Interviewer: A single phenylalanine is the only aromatic residue at this site, a mostly helical patch on a carrier domain-containing protein from Actinomycetes.

The target sequence is: MVSGNDPVPAGGRARMPRTEVERRIAAVWTDVLGVARIGLDDGFFALGGNSLQAVRVAARLAAQGLPATAGHLFNAPTVAELATELTASPEPDIPRLPRIPRTRP

The starting design, a 73-residue minibinder, is: SKEELIRAVVDAMYDYLRQQGFPEESAKKIVKAMEEKLEEKIAKAEGERSVYEALDKFFDIFEKIVKKLKKRQ

What evidence do we have?

Designer: Every structure and outcome here is predicted, and none rests on a binding measurement. Each step mutates the template, meaning the best design so far. At first that is the starting design, which has no reliable placement on the target.

Interviewer: The first step changes binder Tyr52 to His and Asp56 to Leu, both in helix 3. What happens to complex formation?

Designer: It is predicted to be disfavoured. An aromatic ring shrinks and a negative charge disappears, but neither version docks convincingly, so there are no contacts to explain the loss. The template stays.

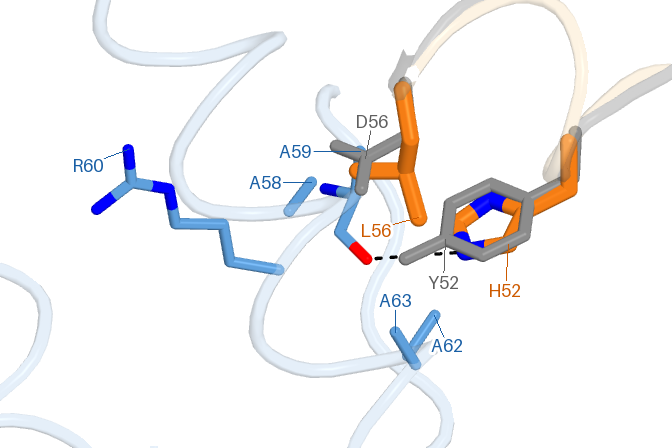
Tyr52 to His and Asp56 to Leu near target Ala59, Arg60 and Ala63, with old side chains gray, new ones orange and target residues blue. These views use one predicted model apiece and draw its polar contacts as dashes; the text follows the consensus of the predictions, so the two can differ.

Interviewer: What do Asp15 to Glu, Phe59 to Leu and Glu63 to Ser do to affinity?

Designer: They leave predicted affinity about where it was, so none is kept. Contacts do emerge: Leu59 lies against target Leu52, Val55 and Arg56, with a backbone hydrogen bond to that arginine. Glu15, in helix 1, only grazes target Ser51, and Ser63 grazes target Leu52 and Arg56.

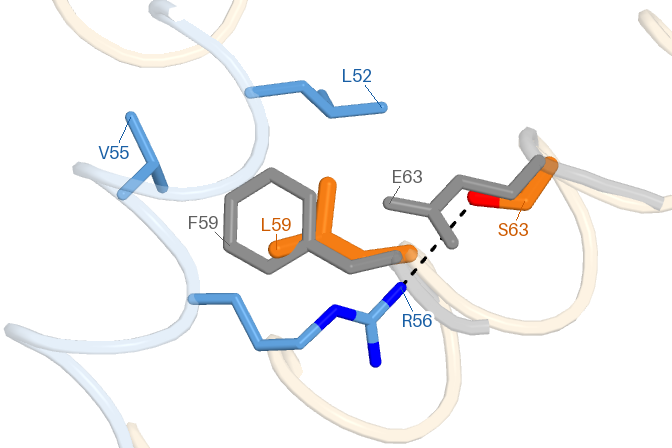
Phe59 to Leu and Glu63 to Ser beside target Leu52, Val55 and Arg56.

Interviewer: Do Tyr16 to Trp, Leu55 to Gln and Asp56 to Glu hurt binding?

Designer: Yes, they are predicted to hurt, and we drop them. The binder has no dependable position before or after, so I cannot tell whether the larger ring, the polar glutamine or the longer acid is responsible.

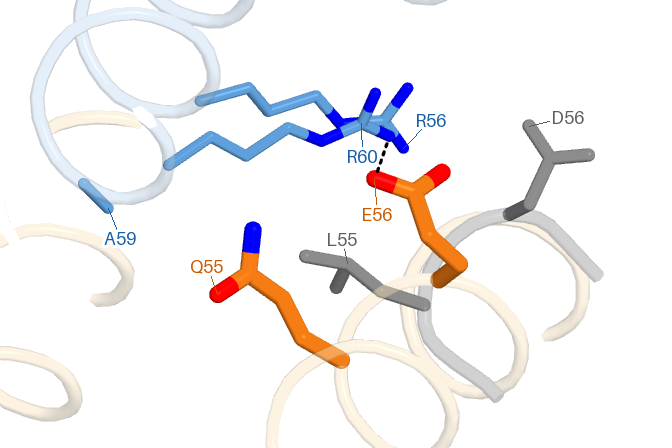
Asp56 to Glu and Leu55 to Gln near target Arg56, Ala59 and Arg60.

Interviewer: How does Lys68 to Arg, late in helix 3, affect complex formation?

Designer: It is predicted to leave it essentially unaffected. One positive side chain replaces another, and the placement stays uncertain. We keep the lysine.

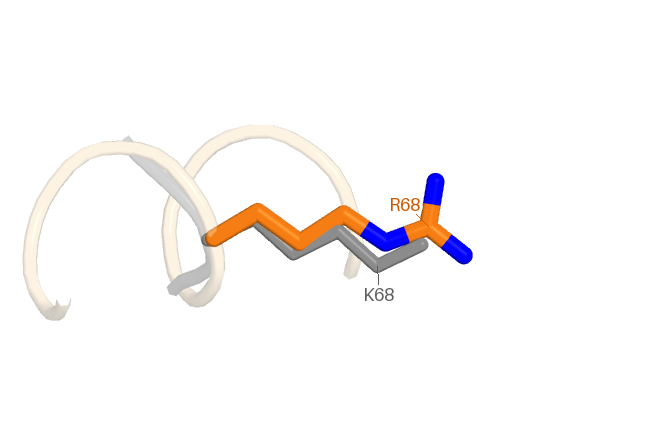
Lys68 to Arg, with no target residue close enough to draw.

Interviewer: And affinity with Leu5 to Ile plus Phe59 to Leu?

Designer: Predicted affinity rises, and this becomes the template. The binder now settles, with Leu59 against target Leu52 and Arg56 and a backbone hydrogen bond to the arginine. Ile5, in helix 1, has no lasting target contact. Leucine may fit here more easily than a rigid ring, but it brought no gain with different companions earlier, so I cannot credit it alone.

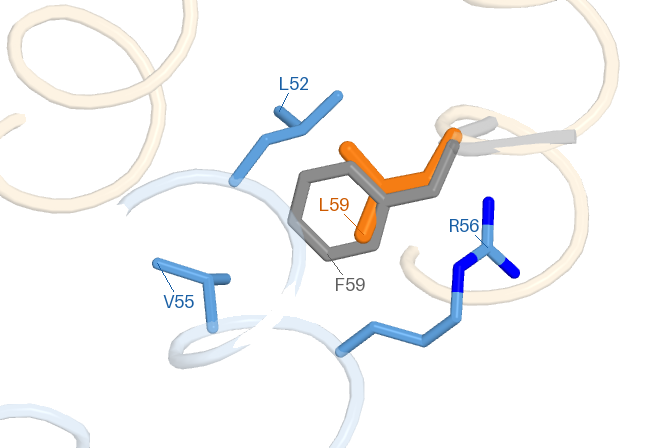
Phe59 to Leu beside target Leu52, Val55 and Arg56.

Interviewer: Do Gly47 to Asn and Arg49 to Leu harm binding?

Designer: No, predicted binding is essentially unchanged, and the template stands. Loop position 47 has no persistent target contact either way. At the start of helix 3, Arg49 hydrogen-bonds to the backbone of target Ala63, whereas Leu49 rests against that alanine. The polar and nonpolar contacts may be of similar worth.

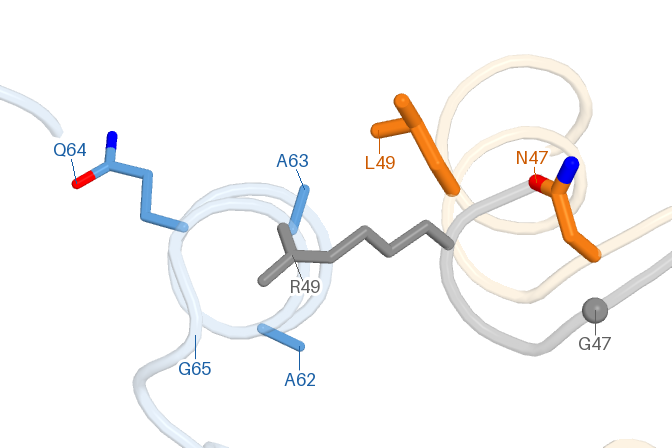
Arg49 to Leu and Gly47 to Asn near target Ala62, Ala63 and Gln64.

Interviewer: What is the outlook for the complex with Ala12 to Thr and Leu55 to Ala?

Designer: Its formation is predicted to be strongly disfavoured. Binder Ala12 sat against target Ser51 and Leu52, and binder Leu55 against target Ala59; now there is no trustworthy docking. Branched threonine may crowd one spot, or alanine may leave a gap at the other. Both are discarded.

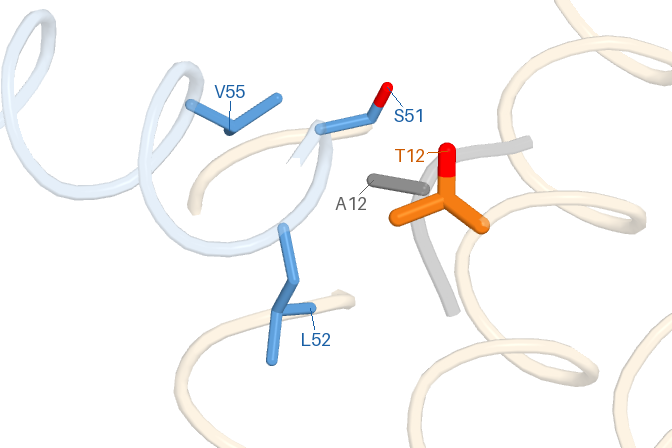
Ala12 to Thr beside target Ser51, Leu52 and Val55.

Interviewer: Which way do Ala8 to Glu and Tyr52 to Leu move affinity?

Designer: Upward, in the prediction, and both are carried forward. Ala8 only brushed target Val55, while Glu8 reaches target Ala70 and hydrogen-bonds to its backbone, a natural partner for a carboxylate. Binder Tyr52 covered target Ala59, Ala62 and Ala63; its leucine replacement meets Ala59 and Arg60.

The binder also shifts. Its Ala12 gains a backbone hydrogen bond to target Ser51, and its Leu55 moves from target Ala59 to Val55. Binder Arg49 loses its hydrogen bond, and Asp56 stops packing against target Arg60. Either mutation could drive the gain.

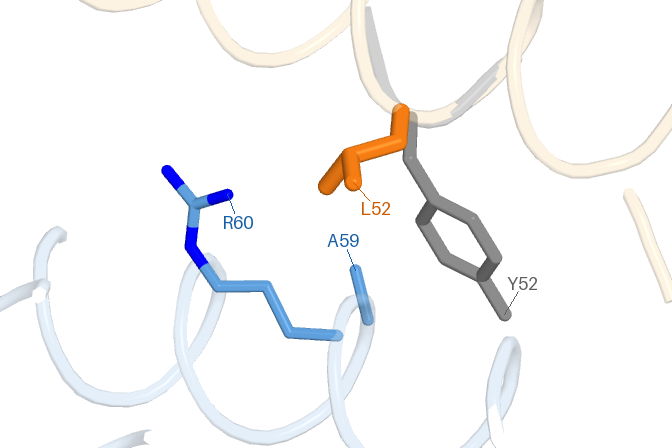
Tyr52 to Leu beside target Ala59 and Arg60.

Interviewer: Does binding suffer from Glu4 to His, Glu8 to Gln and Ala12 to Leu?

Designer: Yes, it is predicted to weaken, so we leave them behind. Position 4 has no regular contact in either form. Gln8 abandons target Ala70 for the backbone of Leu97 in the target's tail, and Leu12 spreads over target Ser51, Leu52 and Val55 but lacks the hydrogen bond Ala12 made. The binder shifts, its Leu52 trading target Arg60 for Ala62. The new contacts apparently do not repay those lost.

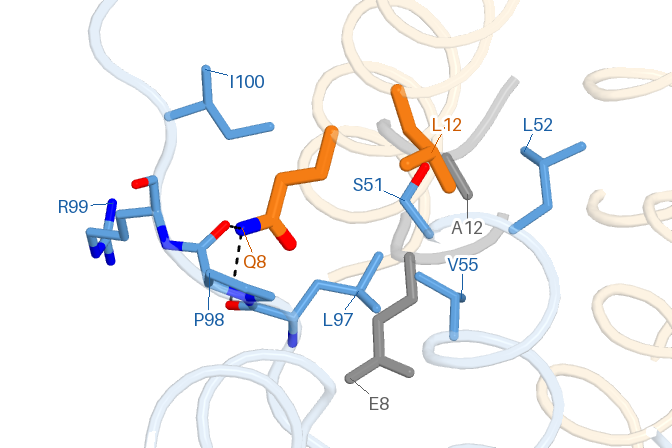
Ala12 to Leu and Glu8 to Gln near target Ser51, Leu52, Val55 and Leu97.

Interviewer: How does complex formation fare with Asp15 to Lys and Tyr16 to Pro?

Designer: It is predicted to be heavily disfavoured, and the template holds. Asp15 lightly touched target Ser51, while Tyr16 lay against target Asn50 and Leu52 with a backbone hydrogen bond to Ser51. The variant has no reliable placement. Proline removes the ring and probably disturbs helix 1, though the charge reversal may contribute.

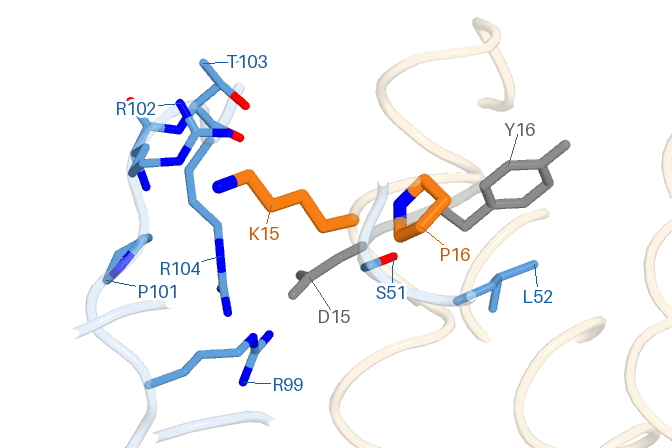
Tyr16 to Pro and Asp15 to Lys near target Ser51, Leu52 and Arg102.

Interviewer: What does Leu55 to Arg alone do to affinity?

Designer: It sharply reduces predicted affinity and is rejected. Binder Leu55 made a nonpolar contact with target Val55, and with arginine the docking becomes uncertain. A positive charge probably suits neither that valine nor the target's nearby Arg56 and Arg60. A hydrophobic requirement would also fit the losses in the steps containing Gln55 and the much smaller Ala55.

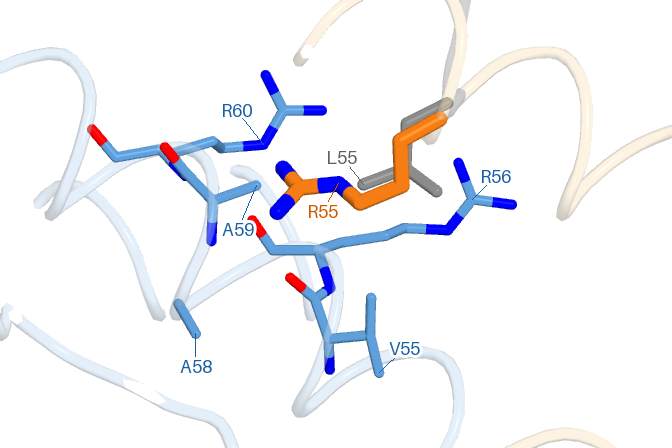
Leu55 to Arg near target Val55, Arg56, Ala59 and Arg60.

Interviewer: Does Asp56 to Glu, on its own, hurt binding?

Designer: No, it is predicted to help, and it joins the template. Both acids form salt bridges with target Arg56 and Arg60. The binder shifts, losing the backbone hydrogen bonds from position 56 to target Arg56 and from Ala12 to target Ser51, so the contacts alone do not explain the gain. Glutamate's longer reach and greater helix preference may help. Its earlier appearance in a losing step came with other mutations and another template.

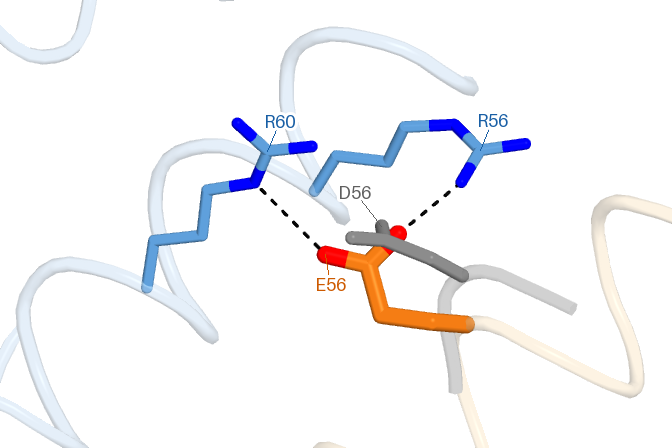
Asp56 to Glu beside target Arg56 and Arg60.

Interviewer: What do you expect for complex formation with Ala12 to Arg, Tyr16 to Phe and Leu55 to Phe?

Designer: It is predicted to be greatly disfavoured, so none survives. Ala12 touched target Ser51, Tyr16 target Asn50 and Leu52, and Leu55 target Val55; the variant finds no convincing position. Extra bulk at 12 or 55 could be the problem, as could the missing hydroxyl at 16. Still, every step that enlarges Ala12 has lost ground so far.

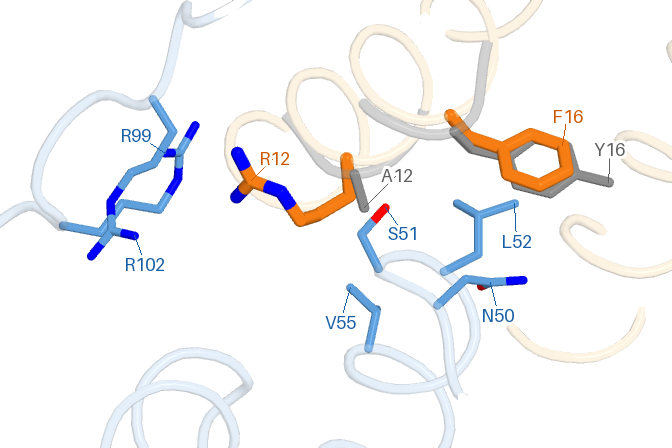
Ala12 to Arg and Tyr16 to Phe near target Asn50, Ser51, Leu52 and Val55.

Interviewer: How does affinity respond to Met13 to Phe, in helix 1?

Designer: Predicted affinity falls steeply, and methionine stays. Met13 just reached target Leu52, whereas Phe13 presses against it. Meanwhile target Arg60 loses packing from binder Leu52 and gains it from Glu56. Those changes hardly explain so large a drop; perhaps the stiff ring strains the binder's own packing.

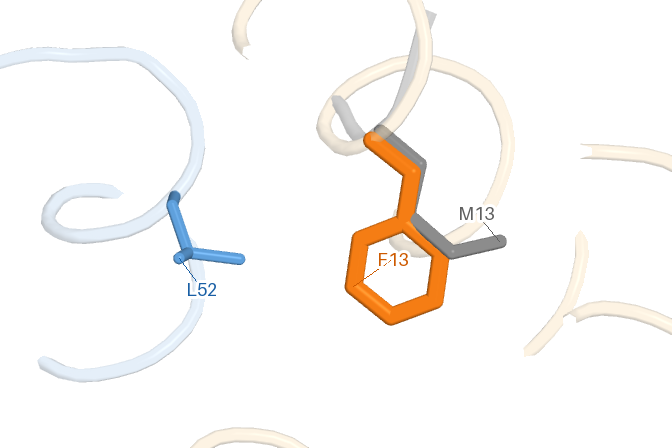
Met13 to Phe beside target Leu52.

Interviewer: Do Arg7 to His, Glu8 to Ala and Asp60 to Gly damage binding?

Designer: Yes, severely in the prediction, so the template is unchanged. Position 7 has no stable target contact either way. Glu8 lay against target Thr69 and Ala70 and hydrogen-bonded to the Ala70 backbone, but Ala8 only skims Val55 and Ala70. Gly60 gives up the salt bridge to target Arg56 and may loosen helix 3. Either lost polar anchor could matter.

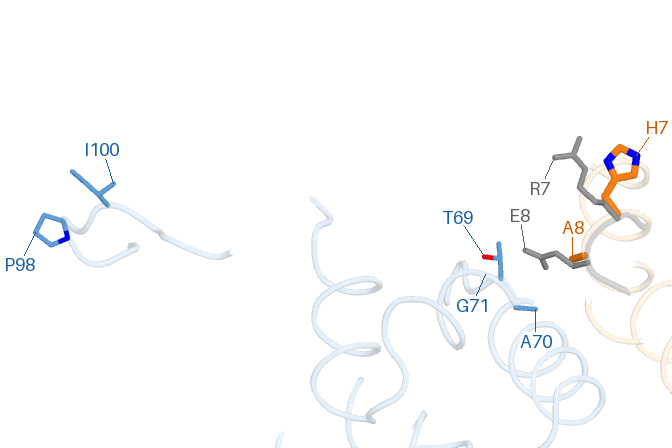
Glu8 to Ala and Arg7 to His near target Thr69, Ala70 and Gly71.

Interviewer: Is complex formation favoured by Val9 to Trp and Glu48 to Asp?

Designer: No, it is predicted to be strongly disfavoured, and both are dropped. Val9 had slight contact with target Val55, as did Glu48 with target Ala62, and afterwards the binder cannot be placed reliably. Tryptophan may be too large for position 9, although the shortened acid in helix 3 is not cleared.

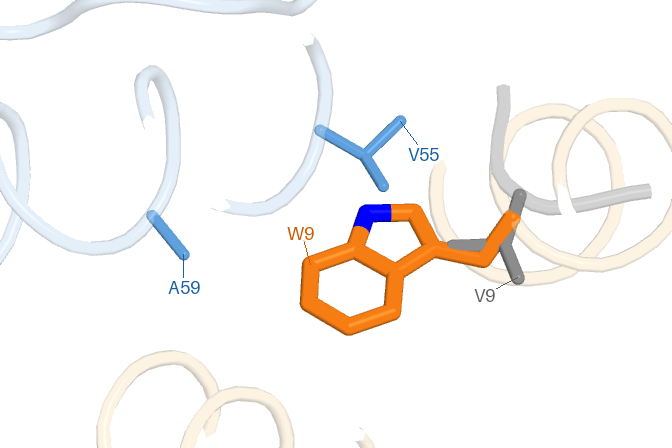
Val9 to Trp near target Val55 and Ala59.

Interviewer: What happens to affinity with Glu4 to Arg, Val9 to Thr and Asp11 to Met?

Designer: It is predicted to rise, and this helix 1 trio enters the template. Arg4 leans on target Thr69, where Glu4 had no consistent contact. Thr9, close to valine in size, keeps the faint touch on target Val55, and position 11 still has no steady partner. The arginine's contact is a plausible contributor, but so is the removal of two negative charges.

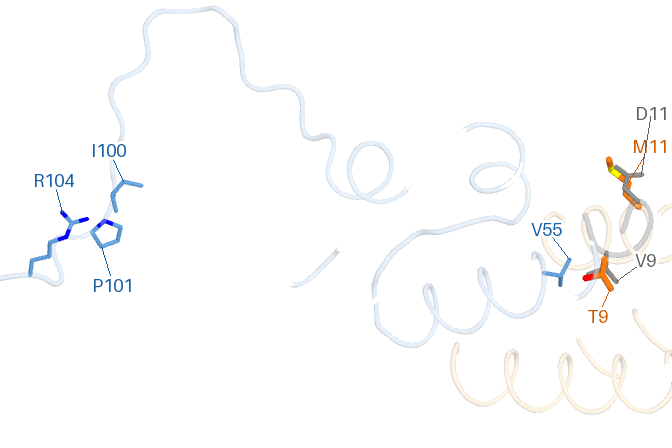
Asp11 to Met and Val9 to Thr near target Val55, Ile100 and Arg104.

Interviewer: Do Asp60 to Glu and Phe62 to Trp hurt binding?

Designer: Yes, predicted binding is far weaker, and neither is kept. Asp60 formed a salt bridge with target Arg56, which Glu60 scarcely reaches. Trp62 meets target Leu52 as Phe62 did, but binder Tyr16 loses contact with target Asn50. The longer acid may be poorly aligned, or the larger ring may disturb the fit.

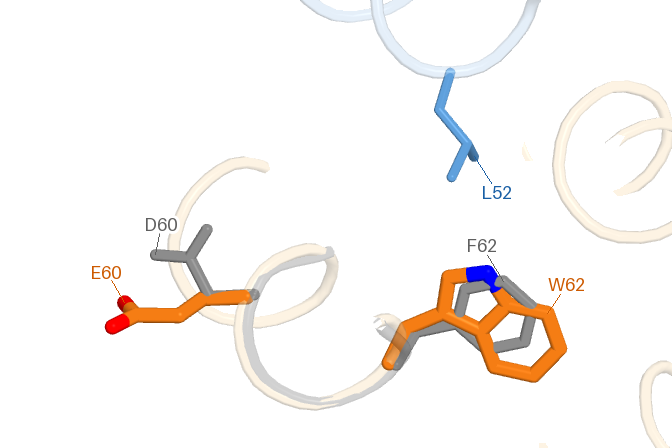
Phe62 to Trp and Asp60 to Glu, with target Leu52.

Interviewer: What about complex formation with Gln20 to Arg, Ser26 to Glu and Lys37 to Val?

Designer: It is predicted to be favoured, and all are retained. Arg20 brushes target Asn50, where Gln20 had no lasting contact, while positions 26 and 37 in helix 2 engage the target neither before nor after. Binder Ala12 also gains contact with Phe74, the site's lone aromatic residue. These modest changes do not reveal which mutation matters.

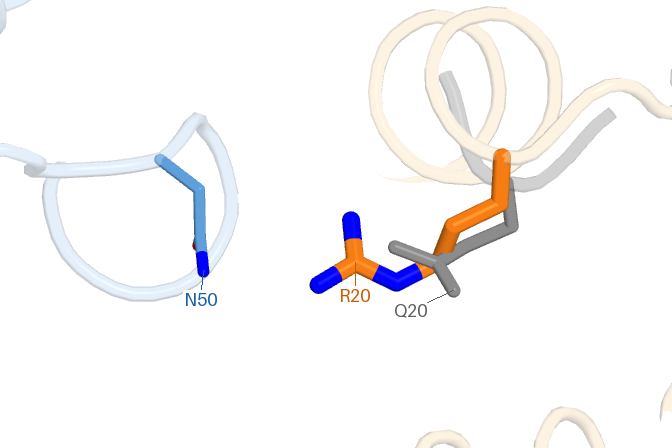
Gln20 to Arg beside target Asn50.

Interviewer: Which design is best overall?

Designer: That last one. It is predicted to bind far better than the starting design, with a confidently modelled interface.

Its sequence is: SKERIIRETVMAMYDYLRQRGFPEEEAKKIVKAMEEVLEEKIAKAEGERSVLEALEKFLDIFEKIVKKLKKRQ

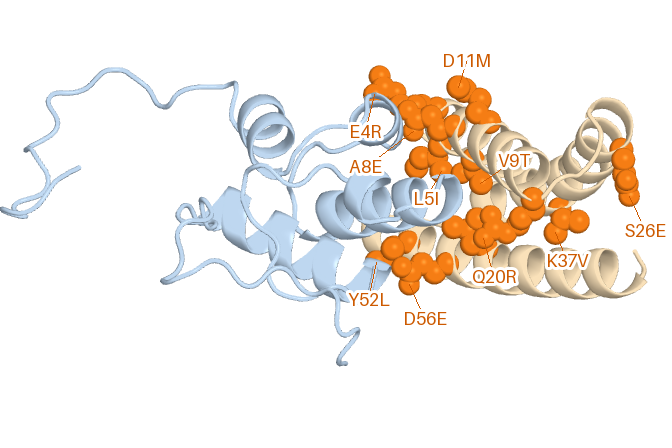
The final complex, with the target pale blue, the binder pale orange and side chains that differ from the start as orange spheres.

Interviewer: So what does this target want from a binder?

Designer: The predictions favour nonpolar contacts flanked by acids, on helices 1 and 3. Binder Leu55 and Leu59 cover target Val55, and binder Leu52 lies over target Ala59, Arg60 and Ala63. Binder Tyr16 and Phe62 set their rings against target Leu52. Among the acids, Glu56 pairs with target Arg60, while Asp60 and Glu63 pair with target Arg56.

On helix 1, Glu8 hydrogen-bonds to the backbone of target Ala70 and Gly71, Asp15 hydrogen-bonds to target Ser51, and Arg4 rests on target Thr69. Small Ala12 fits against target Ser51 and Phe74.

The clearest predicted lessons come from single mutations: prefer glutamate to aspartate at binder position 56, and avoid arginine at 55 and phenylalanine at 13. Combined steps also caution against bulk at 9, 12 and 62, proline at 16, and replacing Glu8 or Asp60.